# Fitting a helical minibinder to a bacterial histidine kinase

This site on a bacterial histidine kinase mixes aromatic rings and leucines with charged side chains and exposed backbone. A binder has to cover the greasy parts while leaving the polar groups a partner or access to water. Here a 64-residue minibinder meets the site with two helices. All structures and binding effects described are computed, and none has been measured.

Target sequence: MMPRPQTQPTSSSASDRPRRRVGIAPQDAHVLVVEDNLNNFLLITRLLAYLGVKQCEWKASGWQVLEFADAMPQVDLILMDIHIPDEDGYQALARLRAEPRFQDTLIVAVTAEATEDNLQRARRAGFDGFIGKPIDPDRFPDQIRRILRGEEIWELG

Starting binder: MSEEELKRLIREEKEEIEALKDALMNKGDEMSEEEFEMLARMYARHNERYERYVEELKRRRRRR

Folding the sequences together gives this model.
Amino acid sequence: MMPRPQTQPTSSSASDRPRRRVGIAPQDAHVLVVEDNLNNFLLITRLLAYLGVKQCEWKASGWQVLEFADAMPQVDLILMDIHIPDEDGYQALARLRAEPRFQDTLIVAVTAEATEDNLQRARRAGFDGFIGKPIDPDRFPDQIRRILRGEEIWELG
Amino acid sequence: MSEEELKRLIREEKEEIEALKDALMNKGDEMSEEEFEMLARMYARHNERYERYVEELKRRRRRR
């Protein structure tokens, strides 16, 4: 079976496409952090910098995450708090996945509502991973490095 | 404030944000914990102002 191009053919193709999560070095990764809490943003930013991430954008709210991401030249990983004011992250995820540009983008939920039910909901919805808050500074850099390498991280915290 | 002045403020905030982001992401090893927190708080304030200006611009365009 031939590898398919990024744009899908219109004939009755299956929906079992592998996503390309190539091994991305942290210094080459473009990361979007959707987080409304300043202290969480400070911690995530420091840990991403420690890991070697050089390209990071911060969006302090969930409104129009798609528009924000679309304005970025490149987006490899989105760390998204799924508890976004007036709109949950599942709606944002669905809109992102509808765009061909973001089909290969890693979208990982990062949330204080880290229950088994919410983890399973996030998995069913099509998140690429799940990290519970509070962010563990000793684990988070390794979690992100493994995500960028294509490993699945599904941890309640 | 005119729409053109609003656009100028948005650009100026973005320039400040990019400079602060570069420092935070690429010069963290050269600064103390206090310096890092100070720059990150500056980044957050500029980012908040930037988002307010962008939302105001969107409000004006929605009425057109």

Each design is made from the template, the best binder so far, and compared with it. Residues belong to the binder unless labelled as the target's.

## The edges of the site and the target's tryptophans

Q: What does Glu18Lys + Glu55Trp do to the starting binder?

A: Predicted binding is essentially unchanged, so the template stays. On helix 1, Lys18 removes a like-charge pairing with target Glu57 but finds no steady partner. On helix 2, Trp55 lies against target Trp63 and Gln64, where Glu55 only grazed the former. Both changes look sensible, yet together they bring no gain.

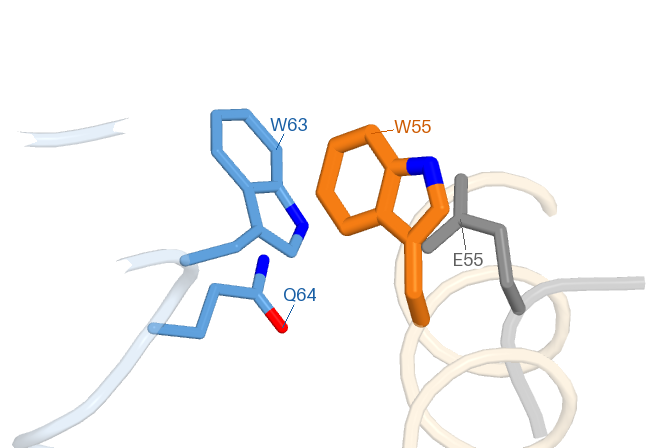
Glu55Trp beside target Trp63 and Gln64, with the old side chain gray, the new one orange and target residues blue. Dashes in these pictures mark polar contacts in a single prediction; a bond that most other predictions lack is treated as absent in the text.

Q: How does Glu55Thr fare alone?

A: It ties with the template in silico and is not kept. Threonine gives up the faint contact with target Trp63, which apparently contributes little.

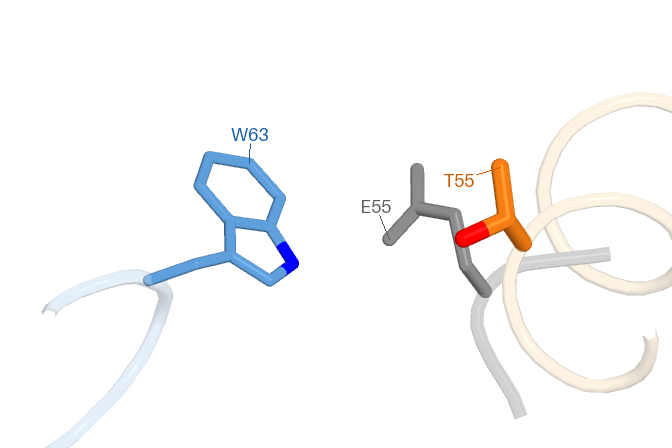
Glu55Thr near target Trp63.

Q: What follows from Asn47Asp + Lys58Ile?

A: This design is expected to be a weaker binder and is dropped. Asn47 lightly touched target Trp58, as Lys58 did target Gln64 and Glu67, but the variant cannot be placed reliably. A negative charge beside the indole ring may be costly, though neither substitution is tested alone.

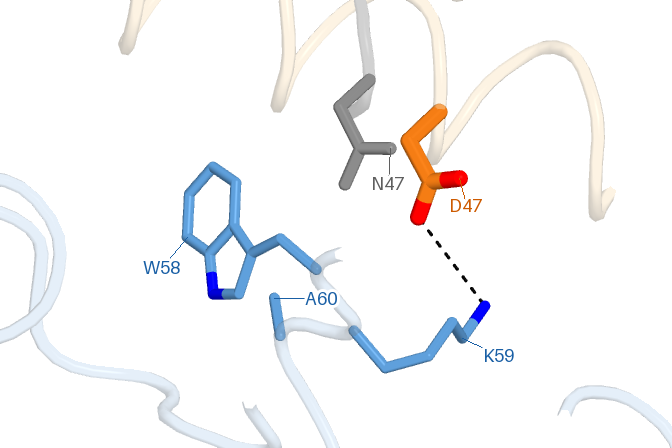
Asn47Asp with target Trp58, Lys59 and Ala60.

Q: Does Asn26Ser + Glu55Leu change anything?

A: The calculation has no preference, and the template stands. Position 26 skims target Lys54 either way, while Leu55 leaves target Trp63 for Gln64. Elsewhere, Glu37 meets target Leu42 and Glu33 loses its salt bridge to target Arg46, possibly an even trade.

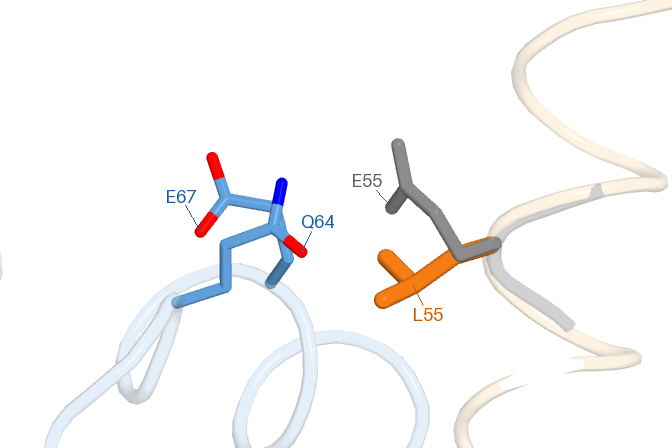
Glu55Leu near target Gln64 and Glu67, with the old binder overlaid on the new pose.

Q: What is the effect of Tyr43Met?

A: It is predicted to diminish binding and is discarded. Tyr43 rested against target Phe41 and Trp58, whereas with methionine no dependable binding arrangement emerges. A flexible hydrophobic chain probably cannot replace a broad, rigid ring against these aromatics.

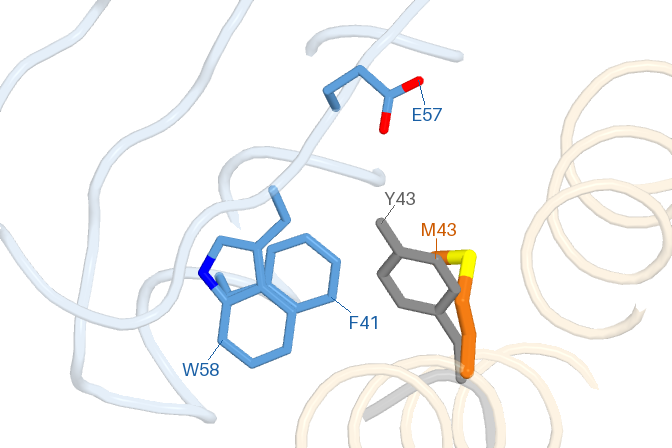
Tyr43Met superimposed on the earlier design's pose, with target Phe41, Glu57 and Trp58.

Q: How does Arg41Trp + Lys58Gln compare?

A: It is computed to be neutral and is left behind. Despite its bulk, Trp41 only brushes target Leu38, as arginine did. Gln58 exchanges slight contacts with target Gln64 and Glu67 for a place against target Trp63.

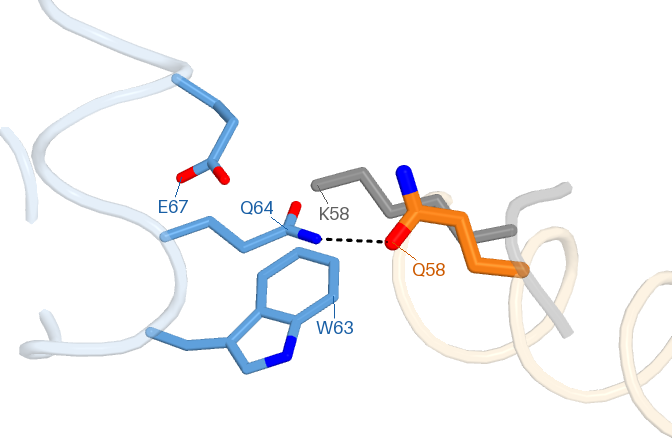
Lys58Gln with target Trp63, Gln64 and Glu67.

Q: What about Asn47Ser?

A: Expected binding stays about the same, as does the template. Serine loses the marginal contact with target Trp58, so asparagine seems dispensable in this setting.

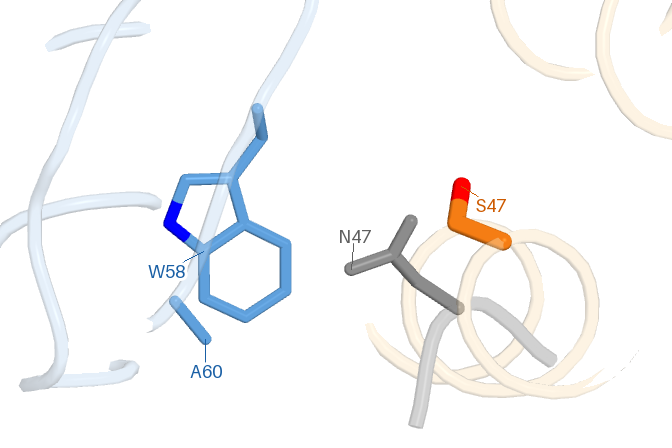
Asn47Ser near target Trp58 and Ala60.

Q: Where does Glu51Val + Lys58Ser land?

A: It finishes level in silico and is not adopted. Glu51's hydrogen bond to the backbone of target Ala60 disappears, and neither new residue holds a steady contact. That bond may be worth little because water can replace it.

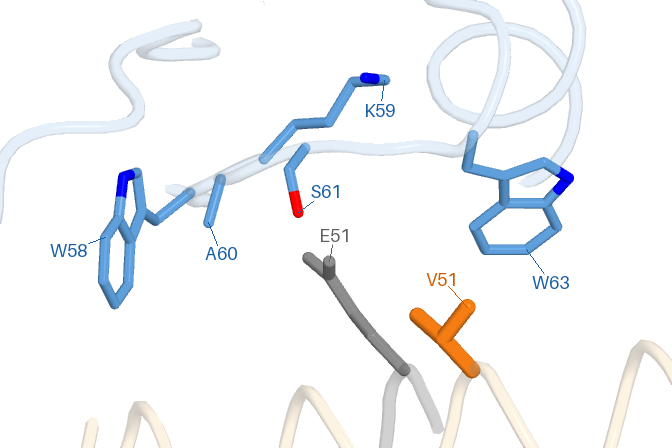
Glu51Val with target Trp58, Lys59, Ala60, Ser61 and Trp63.

Q: What does Ala44Val + Lys58Arg do?

A: The pair makes no clear computed difference, and the template remains. Valine keeps alanine's contact with target Trp58 and adds target Phe41. Arg58 hydrogen-bonds to target Gln64, and Glu37 reaches target Leu42. The contacts do not explain the lack of gain.

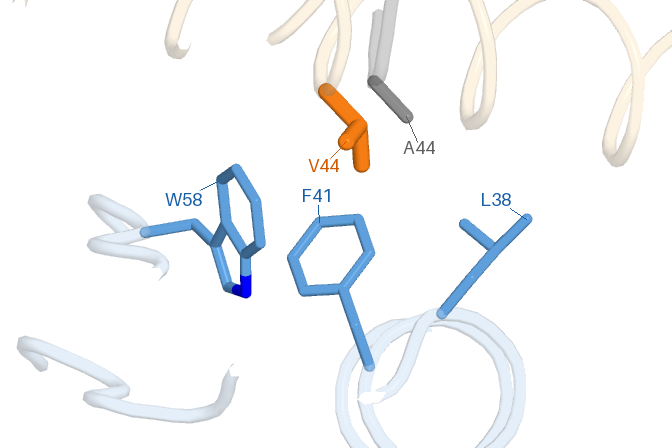
Ala44Val with target Leu38, Phe41 and Trp58.

Q: And Tyr43Phe + Lys58Arg?

A: This design is expected to bind about as well as the template, which stays. Phe43 preserves the contacts with target Phe41 and Trp58, and Arg58 again hydrogen-bonds to target Gln64. Set beside the methionine result, this suggests that the ring at 43 matters more than its hydroxyl.

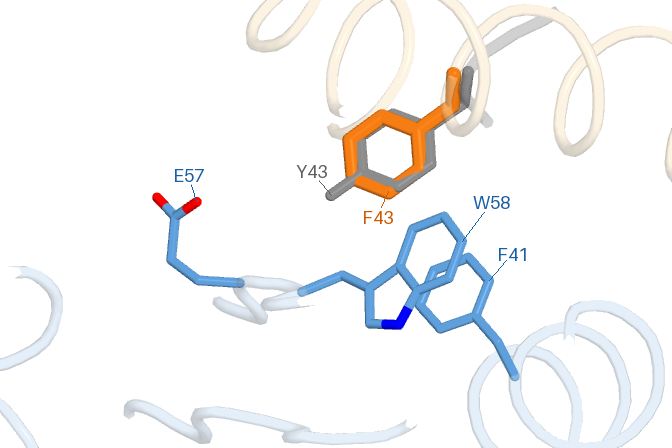
Tyr43Phe with target Phe41, Glu57 and Trp58.

## Helix 1 near target Lys54, and the face of helix 2

Q: What comes of Asn26Tyr + Glu51Met?

A: Predicted binding hardly moves, and neither substitution is kept. Tyr26 makes fuller contact with target Lys54. Met51 trades the bond to target Ala60 for contact with target Lys59, Trp63 and Phe68, including a backbone hydrogen bond to that tryptophan, which Val54 also reaches. Extra contact alone is evidently not enough.

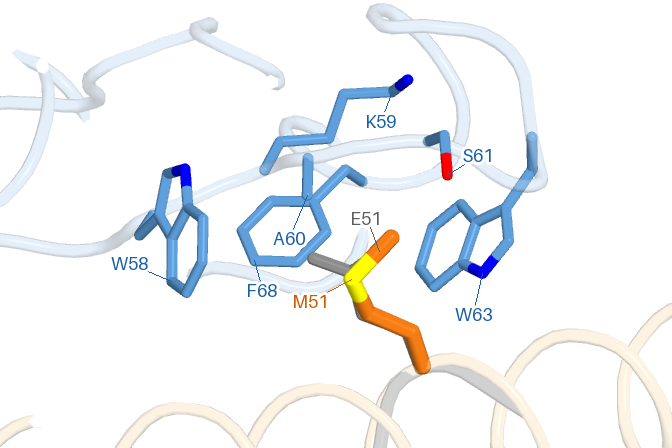
Glu51Met near target Lys59, Trp63 and Phe68, with the old binder overlaid on the new pose.

Q: How does Met25Phe + Glu51Asp fare?

A: It outperforms the template in silico by a wide margin and replaces it. Phe25 retains methionine's contacts with target Ala49, Lys54 and Cys56, swaps target Leu48 and Val53 for Thr45, and adds a backbone hydrogen bond to target Lys54. Asp51 leaves target Ala60 to form a salt bridge with target Lys59 and touch target Phe68.

Neighbors shift too: Phe36 reaches target Ala49, Glu48 meets target Trp58, and Arg41 takes over from Ala40 against target Leu42. A rigid ring and a new charge pair could both help, but their shares cannot be separated here.

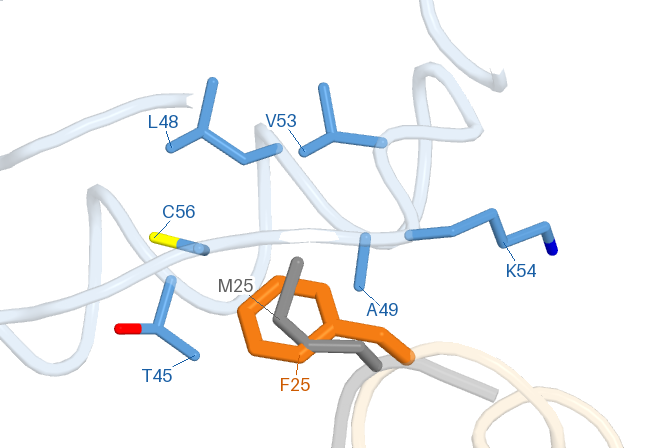
Met25Phe with target Thr45, Leu48, Ala49, Val53, Lys54 and Cys56.

Q: What is the effect of Ala40Val?

A: It is predicted to boost binding and enters the template. Alanine scarcely reached target Phe41 and Leu42, whereas valine sits against both and target Thr45, probably filling a hydrophobic gap. Meanwhile Arg41 moves from target Leu42 to Leu38, Glu48 leaves target Trp58, and Glu55 hydrogen-bonds to target Gln64.

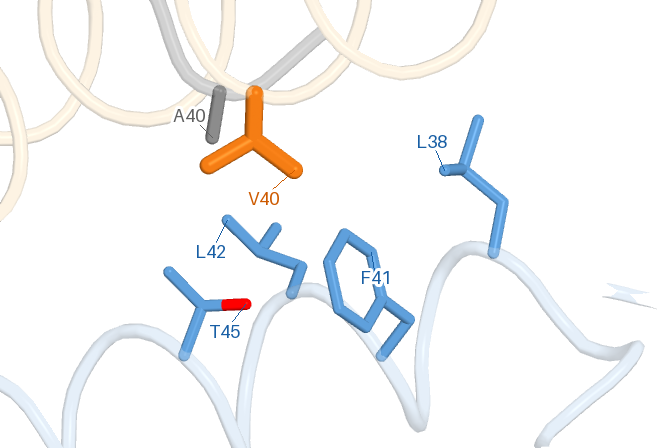
Ala40Val with target Leu38, Phe41, Leu42 and Thr45.

Q: Where does Tyr50Trp + Asp51Asn land?

A: The calculation favors it, making it the template. Tyr50 had no lasting contact, but the larger Trp50 lies against target Trp63 and Phe68. Asn51 exchanges the salt bridge with target Lys59 for a hydrogen bond to target Trp63, which Val54 now touches, and Lys14 pairs with target Glu57.

Together these gains seem to outweigh the losses: Val40's contact with target Thr45, and the hydrogen bonds from Tyr43 to the target's Trp58 backbone and from Glu55 to target Gln64.

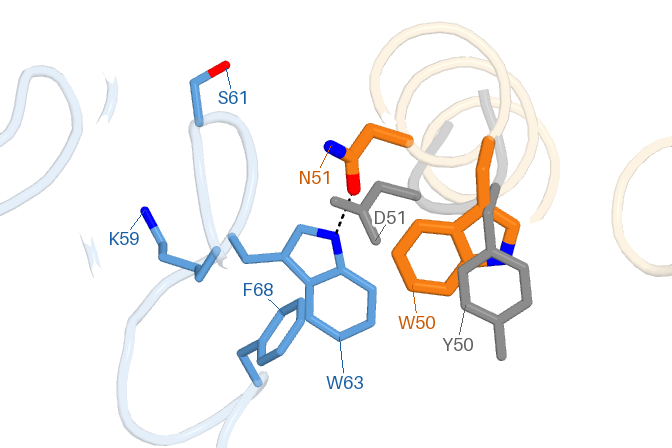
Tyr50Trp + Asp51Asn with target Lys59, Ser61, Trp63 and Phe68.

## Along the target's strand and neighboring helix

Q: What follows from Lys21Arg + Met42Ala?

A: This design is expected to be a much weaker binder and is rejected. Arg21 keeps the salt bridge to target Glu57 but loses lysine's hydrogen bond to the backbone of target Cys56. Lys14 and Glu18 also disengage from target Glu57, while Phe25 gains target Leu48. Arginine's broad tip may fit the strand poorly. Position 42 has no steady target contact in either form, though it could affect the binder's fold.

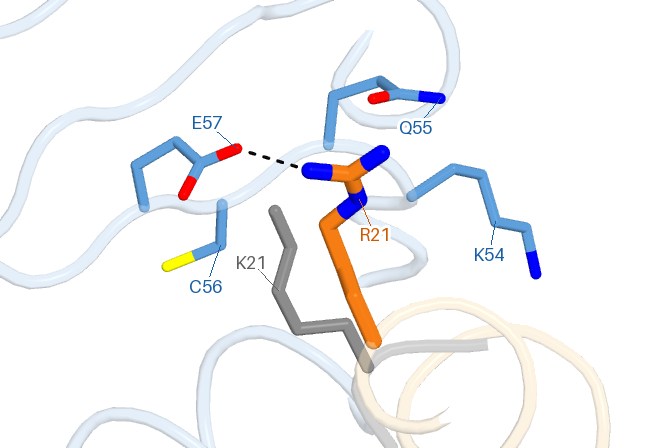
Lys21Arg with target Lys54, Gln55, Cys56 and Glu57.

Q: What does Ala44Val + Lys58Arg do on this template?

A: Neutral earlier, the pair is now computed to be unfavorable and is not kept. Valine extends beyond target Trp58 to target Phe41 and Leu38, and Arg41 loses that leucine. Arg58 preserves the salt bridge that Lys58 now makes with target Glu67. Phe25 gains target Leu48 and Val53, and Tyr43 recovers its hydrogen bond. With Val40 one helical turn away, another valine may crowd the interface.

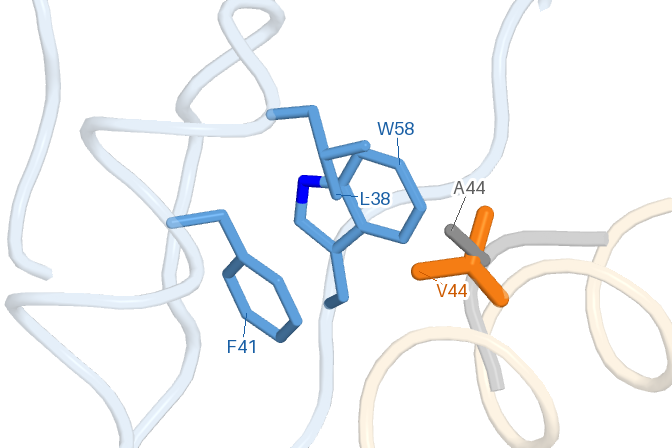
Ala44Val beside target Leu38, Phe41 and Trp58.

Q: How does Phe25Met + Lys58Arg compare?

A: It underperforms badly in silico, so the template holds. Met25 still touches target Ala49, Lys54 and Cys56, but loses target Thr45 and the backbone hydrogen bond. Phe36 slips from target Ala49 to Leu42. Arg58 only skims target Trp63 and Glu67, with no salt bridge. The result fits an important role for the ring at 25, although the lost charge pair may contribute.

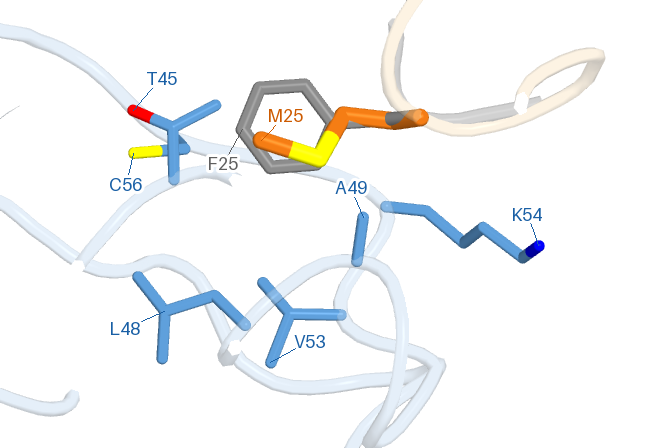
Phe25Met with target Thr45, Leu48, Ala49, Val53, Lys54 and Cys56.

Q: What about Met1Pro + Ala44Val?

A: It is disfavored by the calculation and set aside. Neither residue at position 1 engages the target. Val44 adds target Phe41, while Asn47 loses its contact with target Trp58. Phe25 and Tyr43 make the same gains as in the previous Val44 design. Valine is common to both setbacks, which suggests, without isolating it, that this template prefers alanine.

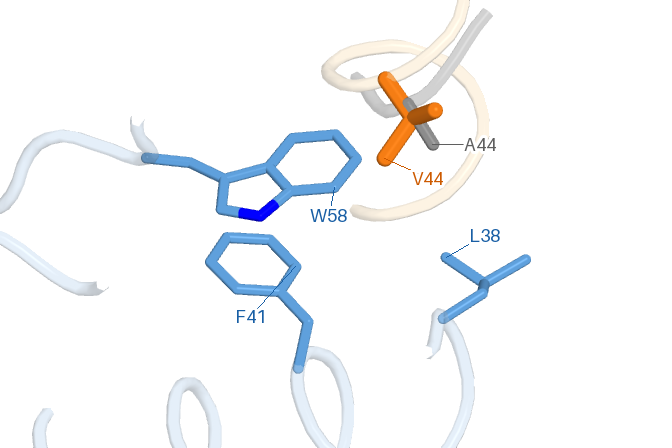
Ala44Val near target Leu38, Phe41 and Trp58.

## The whole interface

The best design carries Met25Phe + Ala40Val + Tyr50Trp + Glu51Asn. Its interface is modelled with confidence, and it is expected to be a far stronger binder than the start.

Its sequence: MSEEELKRLIREEKEEIEALKDALFNKGDEMSEEEFEMLVRMYARHNERWNRYVEELKRRRRRR

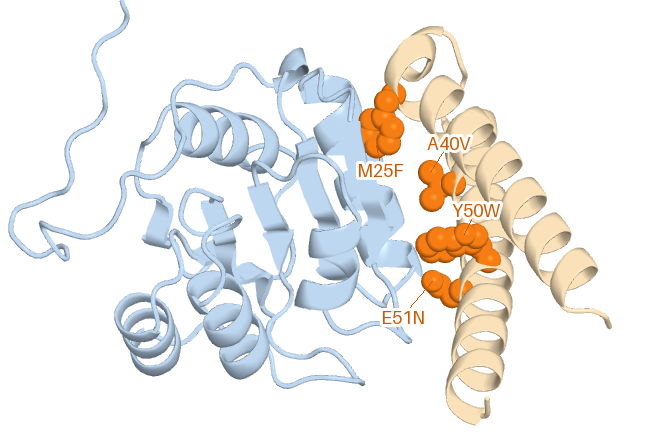
The final complex, with the target pale blue, the binder pale orange and side chains that differ from the start as orange spheres.

The predictions favor aromatic rings spread across the site: Phe25 against target Thr45, Ala49, Lys54 and Cys56, tyrosine or phenylalanine at 43 against target Phe41 and Trp58, and Trp50 against target Trp63 and Phe68, with Asn51 hydrogen-bonding alongside. The gains at 25 and 50 each come with a change at 51, so their credit is shared. Between the rings, the calculations prefer valine at 40 and, once the other gains are in place, apparently a small alanine at 44.

The favored design also keeps Phe36 on the target's helix, Lys14 and Lys21 paired with target Glu57, and Lys58 paired with target Glu67. The predictions argue against methionine at 43 and, less directly, against Met25, Arg21 with Ala42, and Asp47 with Ile58. They show no reward for the substitutions tried at 26, 41 and 55, even where these add contact.